The target was a DUF1735 domain-containing protein from Salinimicrobium.

Target sequence: MNCMNMPPTKYLFKIAFLLLLVSLTSCVKDVDLNQAEEIVIPPTAAIDLIYFDLTSDEFILGPGGNLRAVDESRLDFLDDDYIQTGLMRADFNFRFINSFENAFKINILFRSPTNAIRYQIPIEIPAGSMEAPAVIDYTEIVDNSQIDKIRKSIKVSIDIDMLEDPVVTEGSLQLKSKGTYYFEFK

Starting minibinder: DNYHMSESGKQLMKAIQIRKNIEAIIEISLNYLNSVDIITDYVEEKTKQMESEKEKKELREKGIMILFELMIIAVSIIAKLLQEIVDILNQ

Structure prediction before any mutation:
């Protein structure tokens, strides 16, 4: 019964596929249009980075002979080409609270997928005490001239080096940090 | 510890996931359409070299079955990706 003028087989399969896709959109049409605004990337977004509360037993003797600790956090959203092209600026805020009588040398490292260091933020934390903890608020602004280094970073790590060799057994080093990302898409 | 995000940060994460699913849907669709071209062109070229009408029919039927199976797989994956978008939007 098939006529010699039937469309080529490839067009029949392509048309059938497209018709099936259209039929699938009926499930999507139940979505509230007010919720469609959630698919728009906001011009500014704030996301937590590294949080910790370290006590003395969490520090390990490092190769340099000083006590140290490390931590890391993933930035998986930056491993998206569209996001990377729109990122113009990042502000990183770090709040340390140190009740140890030791000072610390902090190095915050933004790393590529191959673990190469793309950007680093050195911060020095003064010694504190349980009675009067040292509080450091530090802000690093990565403007348009350096933002490419952040765009290609998929994780942030932190190296924490305890200074001086005291007999102190009590205290904590706390960190709360966040990144605020500014986008412009053309 | 679970990260704490502002409302704008939550919106960003949802937007990223929805965009990734849309891009995957587009990629799967384009891959299927390209597979239709590849398989139909292969079948057409090979049937020109055959003399037996039985062999031509068998190859065409195999090509149709492969394209049908690929279509079902592609549509099923796309349906899952669309459902994930709907779930995110309804959170």

All structures and changes in binding were computed predictions, and none was confirmed by measurement.

Round 1. With E23→K included, the binder was predicted to outbind the starting design. In its first helix, E23 had lacked a steady partner, whereas K23 formed a salt bridge with target D80. A positive charge probably suited this acidic loop better. The variant became the incumbent.

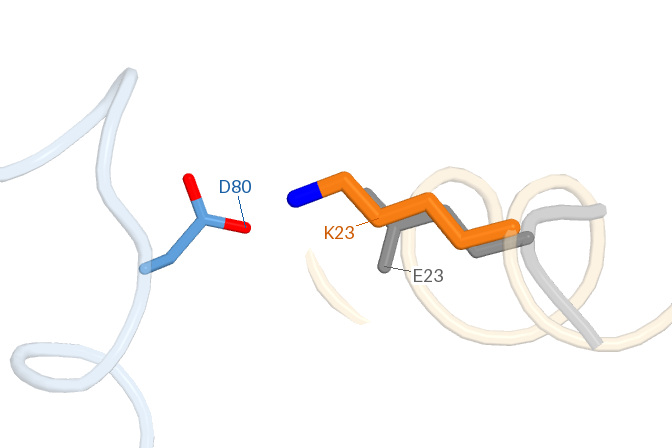
E23→K beside target D80, with the old side chain gray, the new one orange and the target residue blue. Throughout, dashed lines are the polar contacts of just the one model drawn; the description keeps to bonds found in a majority of the models.

Round 2. Compared with the incumbent, the binder carrying M13→E + L33→I lost predicted affinity. In helix 1, M13 had rested against target I47 and F77, while E13 made no lasting contact. I33 still touched target K14. Placing a charge on a hydrophobic patch was a plausible cause, but neither substitution was tested alone. Both were discarded.

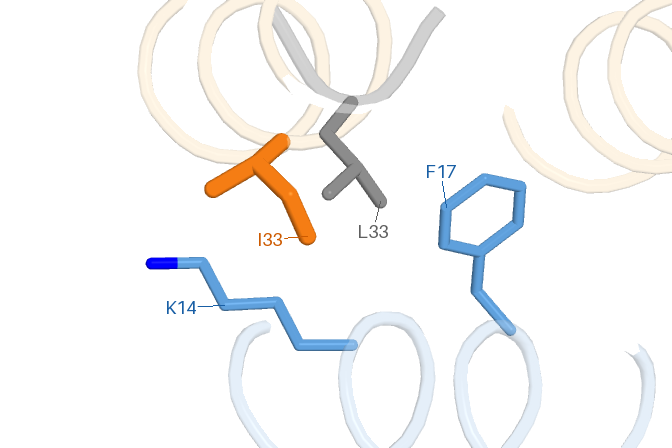
L33→I with target K14 and F17.

Round 3. With D1→E + L33→I in place, predicted binding fell. The binder's first residue lost its salt bridge to target K176 despite keeping its charge, and neighboring N2 and Y3 lost backbone hydrogen bonds to target K178 and Y51. I33 again met target K14. The N-terminal loop seemed to have loosened, though L33→I, shared with the previous round, could also have contributed. The pair was dropped.

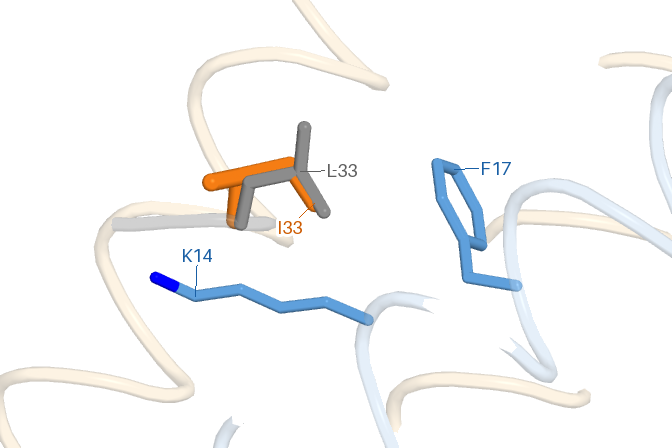
L33→I near target K14 and F17.

Round 4. Following S8→R + L89→M, the modelled complex was less stable. In binder helix 1, R8 stayed against target P42 and A45 but lacked serine's hydrogen bond to the target T44 backbone. Near the end of helix 2, M89 kept target V31 and the backbone bond to Q35, while its side chain shifted from Q35 to I39. Their effects could not be separated, and neither was kept.

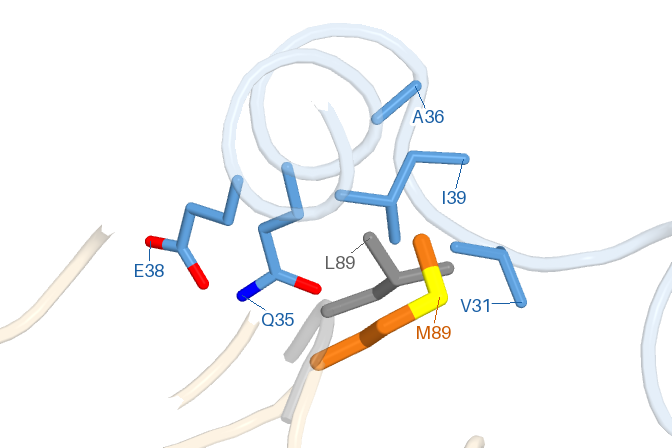
L89→M with target V31, Q35 and I39.

Round 5. As long as it carried Y3→A, the binder was expected to underperform the incumbent. In the N-terminal loop, Y3 had lain across target strand residues Y51, N93, R95 and K176 to K178. Alanine held none of them, and binder N2, M5 and S6 also lost contacts, suggesting that the large ring anchored the whole loop. Y3 stayed.

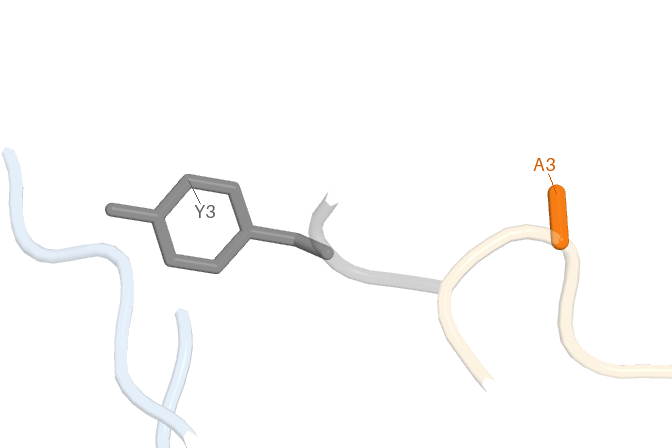
Y3→A, with the old binder laid onto the new pose and no target residue close enough to draw.

Round 6. Relative to the incumbent, S8→Y brought a loss of computed affinity and was rejected. Like arginine, tyrosine preserved the packing against target P42 and A45 but gave up the hydrogen bond to the T44 backbone. Its hydroxyl probably sat too far out to replace that of serine.

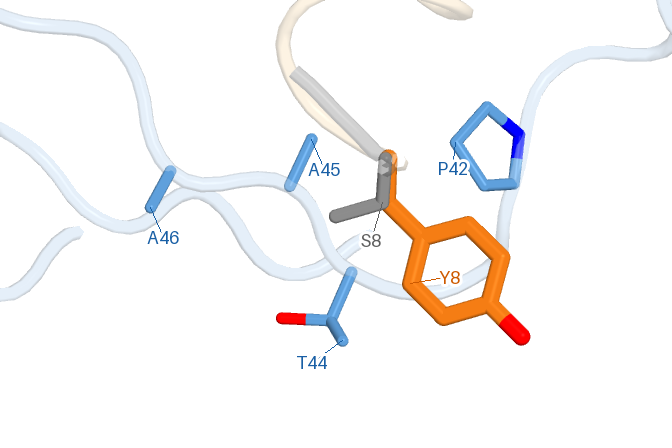
S8→Y with target P42, T44, A45 and A46.

Round 7. With N2→M in place, modelled binding dropped. The binder loop lost its backbone hydrogen bond to target K178, and adjacent Y3 lost its bond to target Y51 and its contact with N93 and R95, while picking up D48. Since the lost bonds involved the backbone, the side chain may have acted through the loop's shape. N2 was retained.

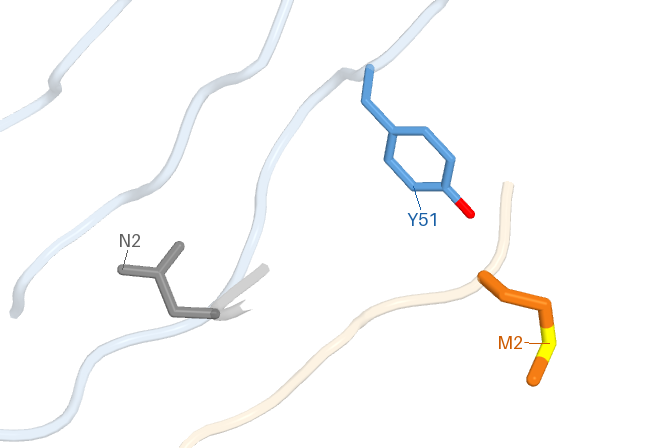
N2→M near target Y51, with the old binder laid onto the new pose.

Round 8. After L12→P, the complex was predicted to be far less stable. Binder L12 had nestled among target I41, P42, A45 and F183. The variant could not be placed reliably, so its contacts were unknown. Proline lacks a backbone amide hydrogen and probably distorted helix 1, besides removing a hydrophobic anchor. The incumbent stood.

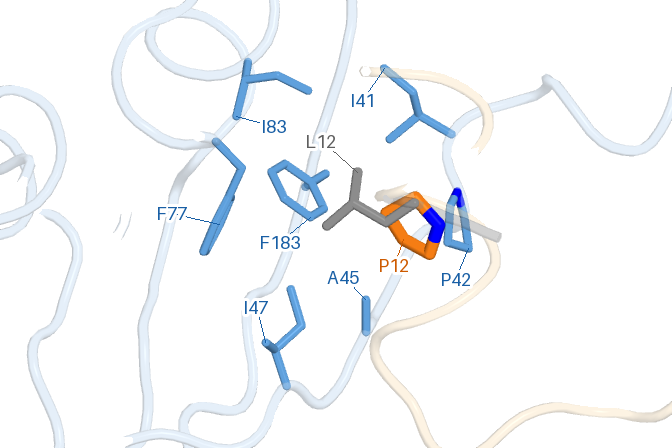
L12→P laid onto the earlier design's pose, among target residues including I41, P42, A45 and F183.

Round 9. With L89→Q included, the binder was predicted to trail the incumbent. L89 had pressed against target V31 and Q35, whereas glutamine only grazed D30, D32 and Q35. Binder Q11 and K14 also lost their contacts with target E38. The end of helix 2 appeared to suit a nonpolar side chain, and leucine remained.

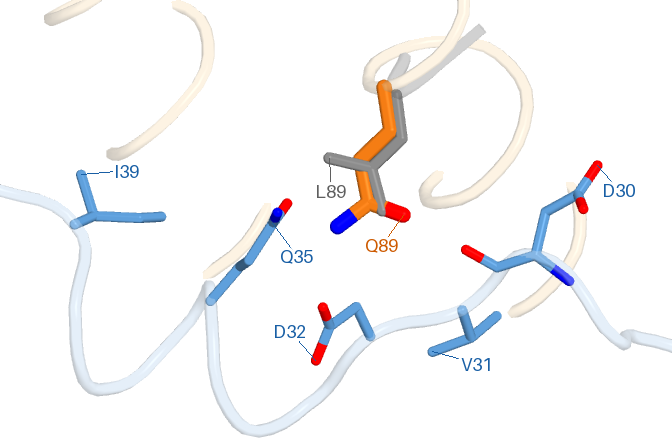
L89→Q with target D30, V31, D32, Q35 and I39.

Round 10. Against the incumbent, the binder carrying I18→M showed lower predicted affinity. Both side chains reached target I39 from helix 1, so the local contact did not explain the result. Elsewhere, binder L89 gained target I39, but binder N2, Y3 and Q11 lost contacts, perhaps reflecting a shifted pose. The substitution was set aside.

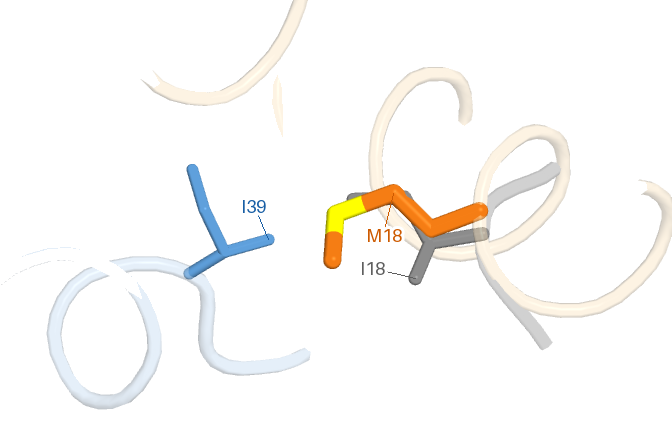
I18→M beside target I39.

Round 11. With Y32→L in place, computed binding declined. Leucine in binder helix 1 still met target F17, although an aliphatic side chain may have matched that ring less well than tyrosine. Distant binder Y3 also lost some packing, for no evident reason. Y32 was kept.

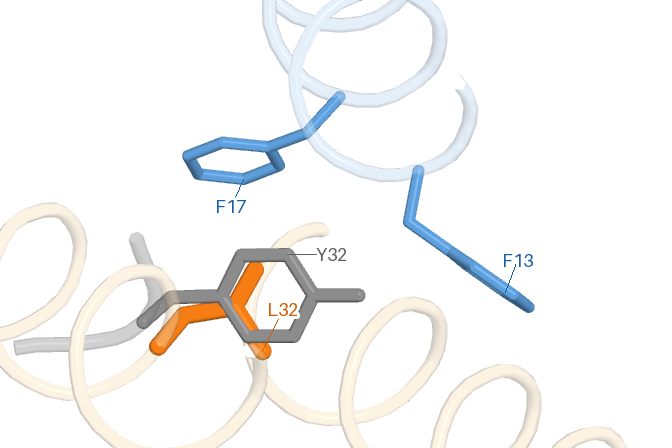
Y32→L with target F13 and F17.

Round 12. Following Y32→F + E44→D, both in helix 1, the predicted complex was less stable. F32 retained target F17, and binder position 44 had no steady partner before or after. Binder M13 and I78 slipped off target I47 and L24, respectively. Contacts at the substituted sites offered no explanation, and the pair was discarded.

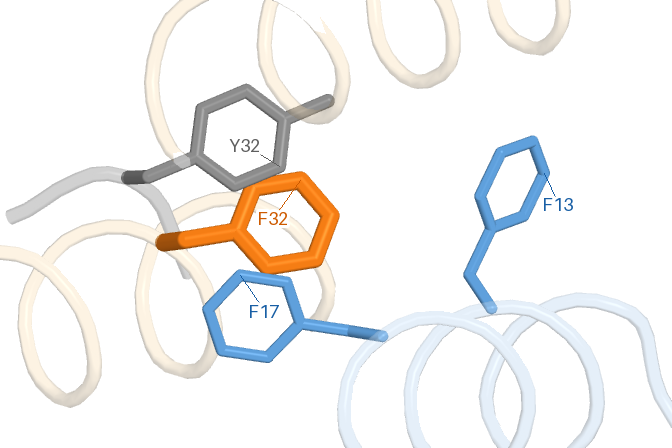
Y32→F with target F13 and F17.

Round 13. Carrying N2→D + D37→W, the binder was expected to fall far short of the incumbent. D2 preserved the loop's backbone bond to target K178. In helix 1, D37 had formed salt bridges with target K10 and K14, whereas tryptophan merely leaned on K10. The lost charge pairing was the likelier cause, though it was not isolated. Neither substitution went forward.

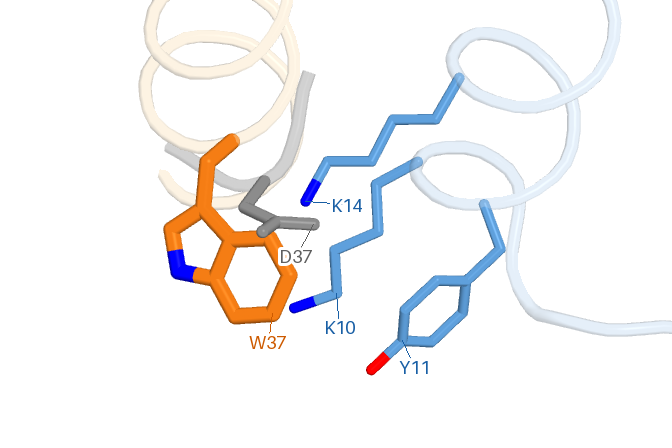
D37→W with target K10, Y11 and K14.

Round 14. Compared with the incumbent, the binder with Y32→W + I64→V showed a large loss of predicted affinity. W32 reached target F13 as well as F17, and V64 in helix 2 still touched F13, but binder Y3, S6 and M13 lost contacts while H4 and V86 gained others. The bulkier ring or the shorter valine may have altered how the binder sat. Both were rejected.

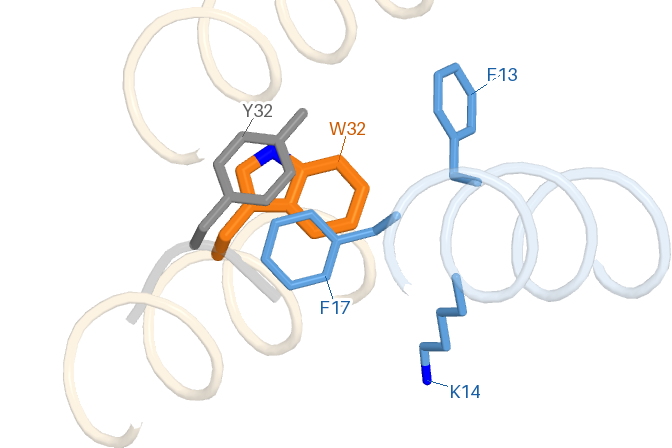
Y32→W with target F13, K14 and F17.

Round 15. With Y3→W + F68→M in place, predicted binding rose. W3 kept the loop's backbone bond to target Y51, covered much the same strand surface and added target F94. In helix 2, F68 had only brushed target F13, whereas the flexible M68 settled against it. Either change could have helped, and both entered the new incumbent alongside K23.

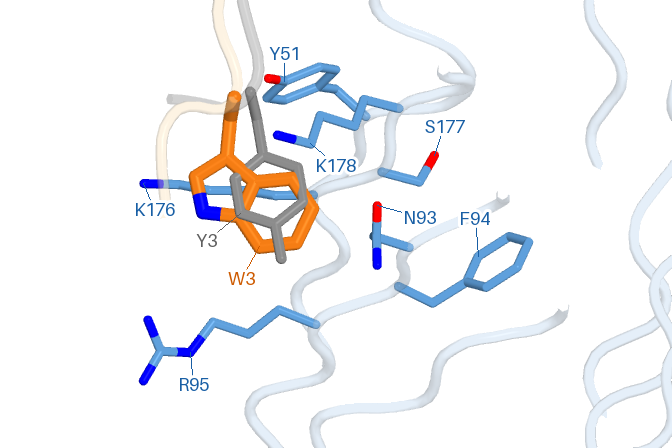
Y3→W with target Y51, N93, F94, R95, K176, S177 and K178.

Round 16. After K23→N + S29→W, the modelled complex was less stable. Neutral N23 gave up the salt bridges that K23 had made to target D80 and D81. Further along helix 1, W29 kept target F17 and added L21, while binder A74 gained F17 and binder I78 lost it. Round 1 pointed to the lost charge, but crowding by tryptophan was also possible. The incumbent was unchanged.

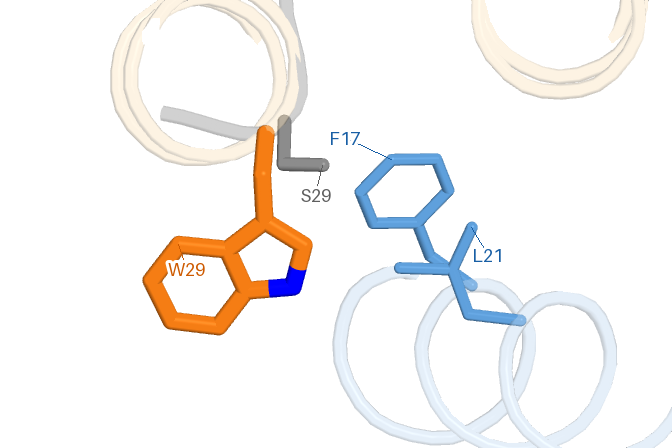
S29→W with target F17 and L21.

Round 17. With I16→V included, the binder was predicted to outbind the incumbent. Valine in helix 1 touched target F77 and I83, just as isoleucine had. The smaller side chain may have fitted more comfortably, but the contacts did not reveal why. V16 was carried forward.

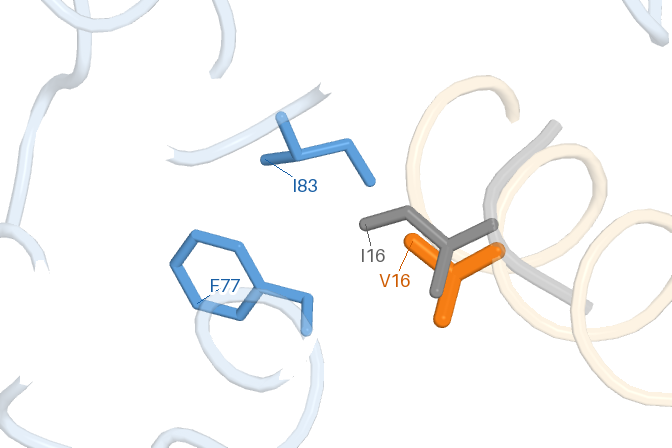
I16→V with target F77 and I83.

Round 18. Relative to the incumbent, R19→H caused a large loss of computed affinity. Histidine in helix 1 stayed against target Y82 but replaced arginine's salt bridge to D80 with a hydrogen bond. Shorter and mostly neutral, it probably complemented the acidic loop poorly, and new packing by binder S8, A15 and V86 did not compensate. R19 was retained.

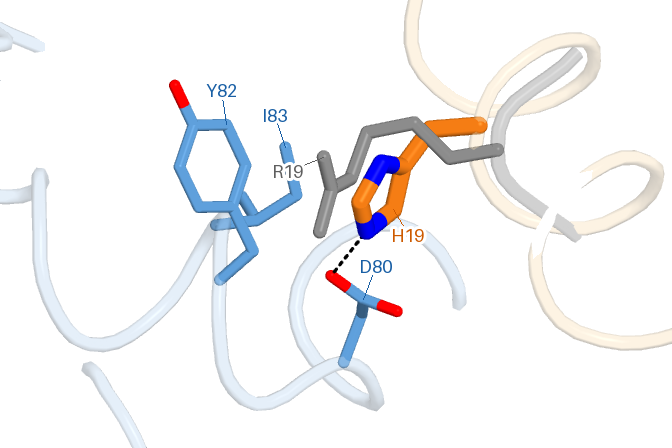
R19→H with target D80, Y82 and I83.

The best design overall carried Y3→W + I16→V + E23→K + F68→M. It was predicted to bind far better than the start, and its interface was modelled with confidence.

Final sequence: DNWHMSESGKQLMKAVQIRKNIKAIIEISLNYLNSVDIITDYVEEKTKQMESEKEKKELREKGIMILMELMIIAVSIIAKLLQEIVDILNQ

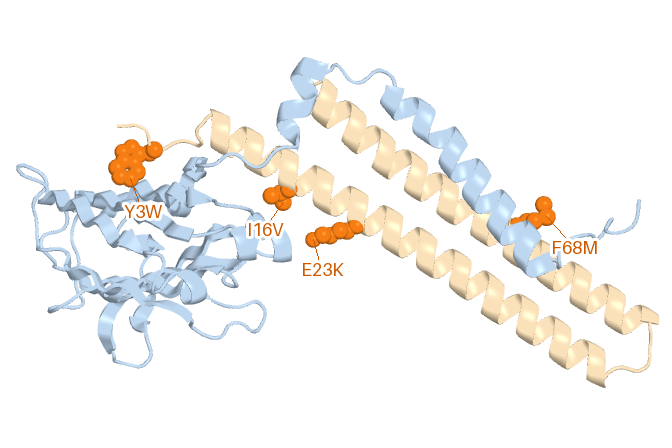
The final complex, with the target pale blue, the binder pale orange and side chains that differ from the start as orange spheres.

For this target, the predictions favored a large aromatic at binder position 3, spread over the target's strands, with D1 and N2 preserved beside it. Early in helix 1, they favored a small hydrogen bond donor at position 8 and hydrophobic side chains at 12, 13, 16 and 18, with valine preferred over isoleucine at 16 and isoleucine over methionine at 18. They also favored complementary charges: positive binder residues at 19 and 23 facing target D80 and, on less direct evidence, an acidic residue at 37 facing target K10 and K14.

Along the target's hydrophobic stretch from F13 to V31, the best model placed binder Y32 and a nonpolar face of helix 2 that included I64, M68, M71, V75, I78 and L89. The predictions argued against proline at binder position 12, bulk at 8, a small residue at 3, glutamine at 89 and the loss of salt bridges. Every variant that replaced Y32 also fared worse, even though its contact with target F17 survived.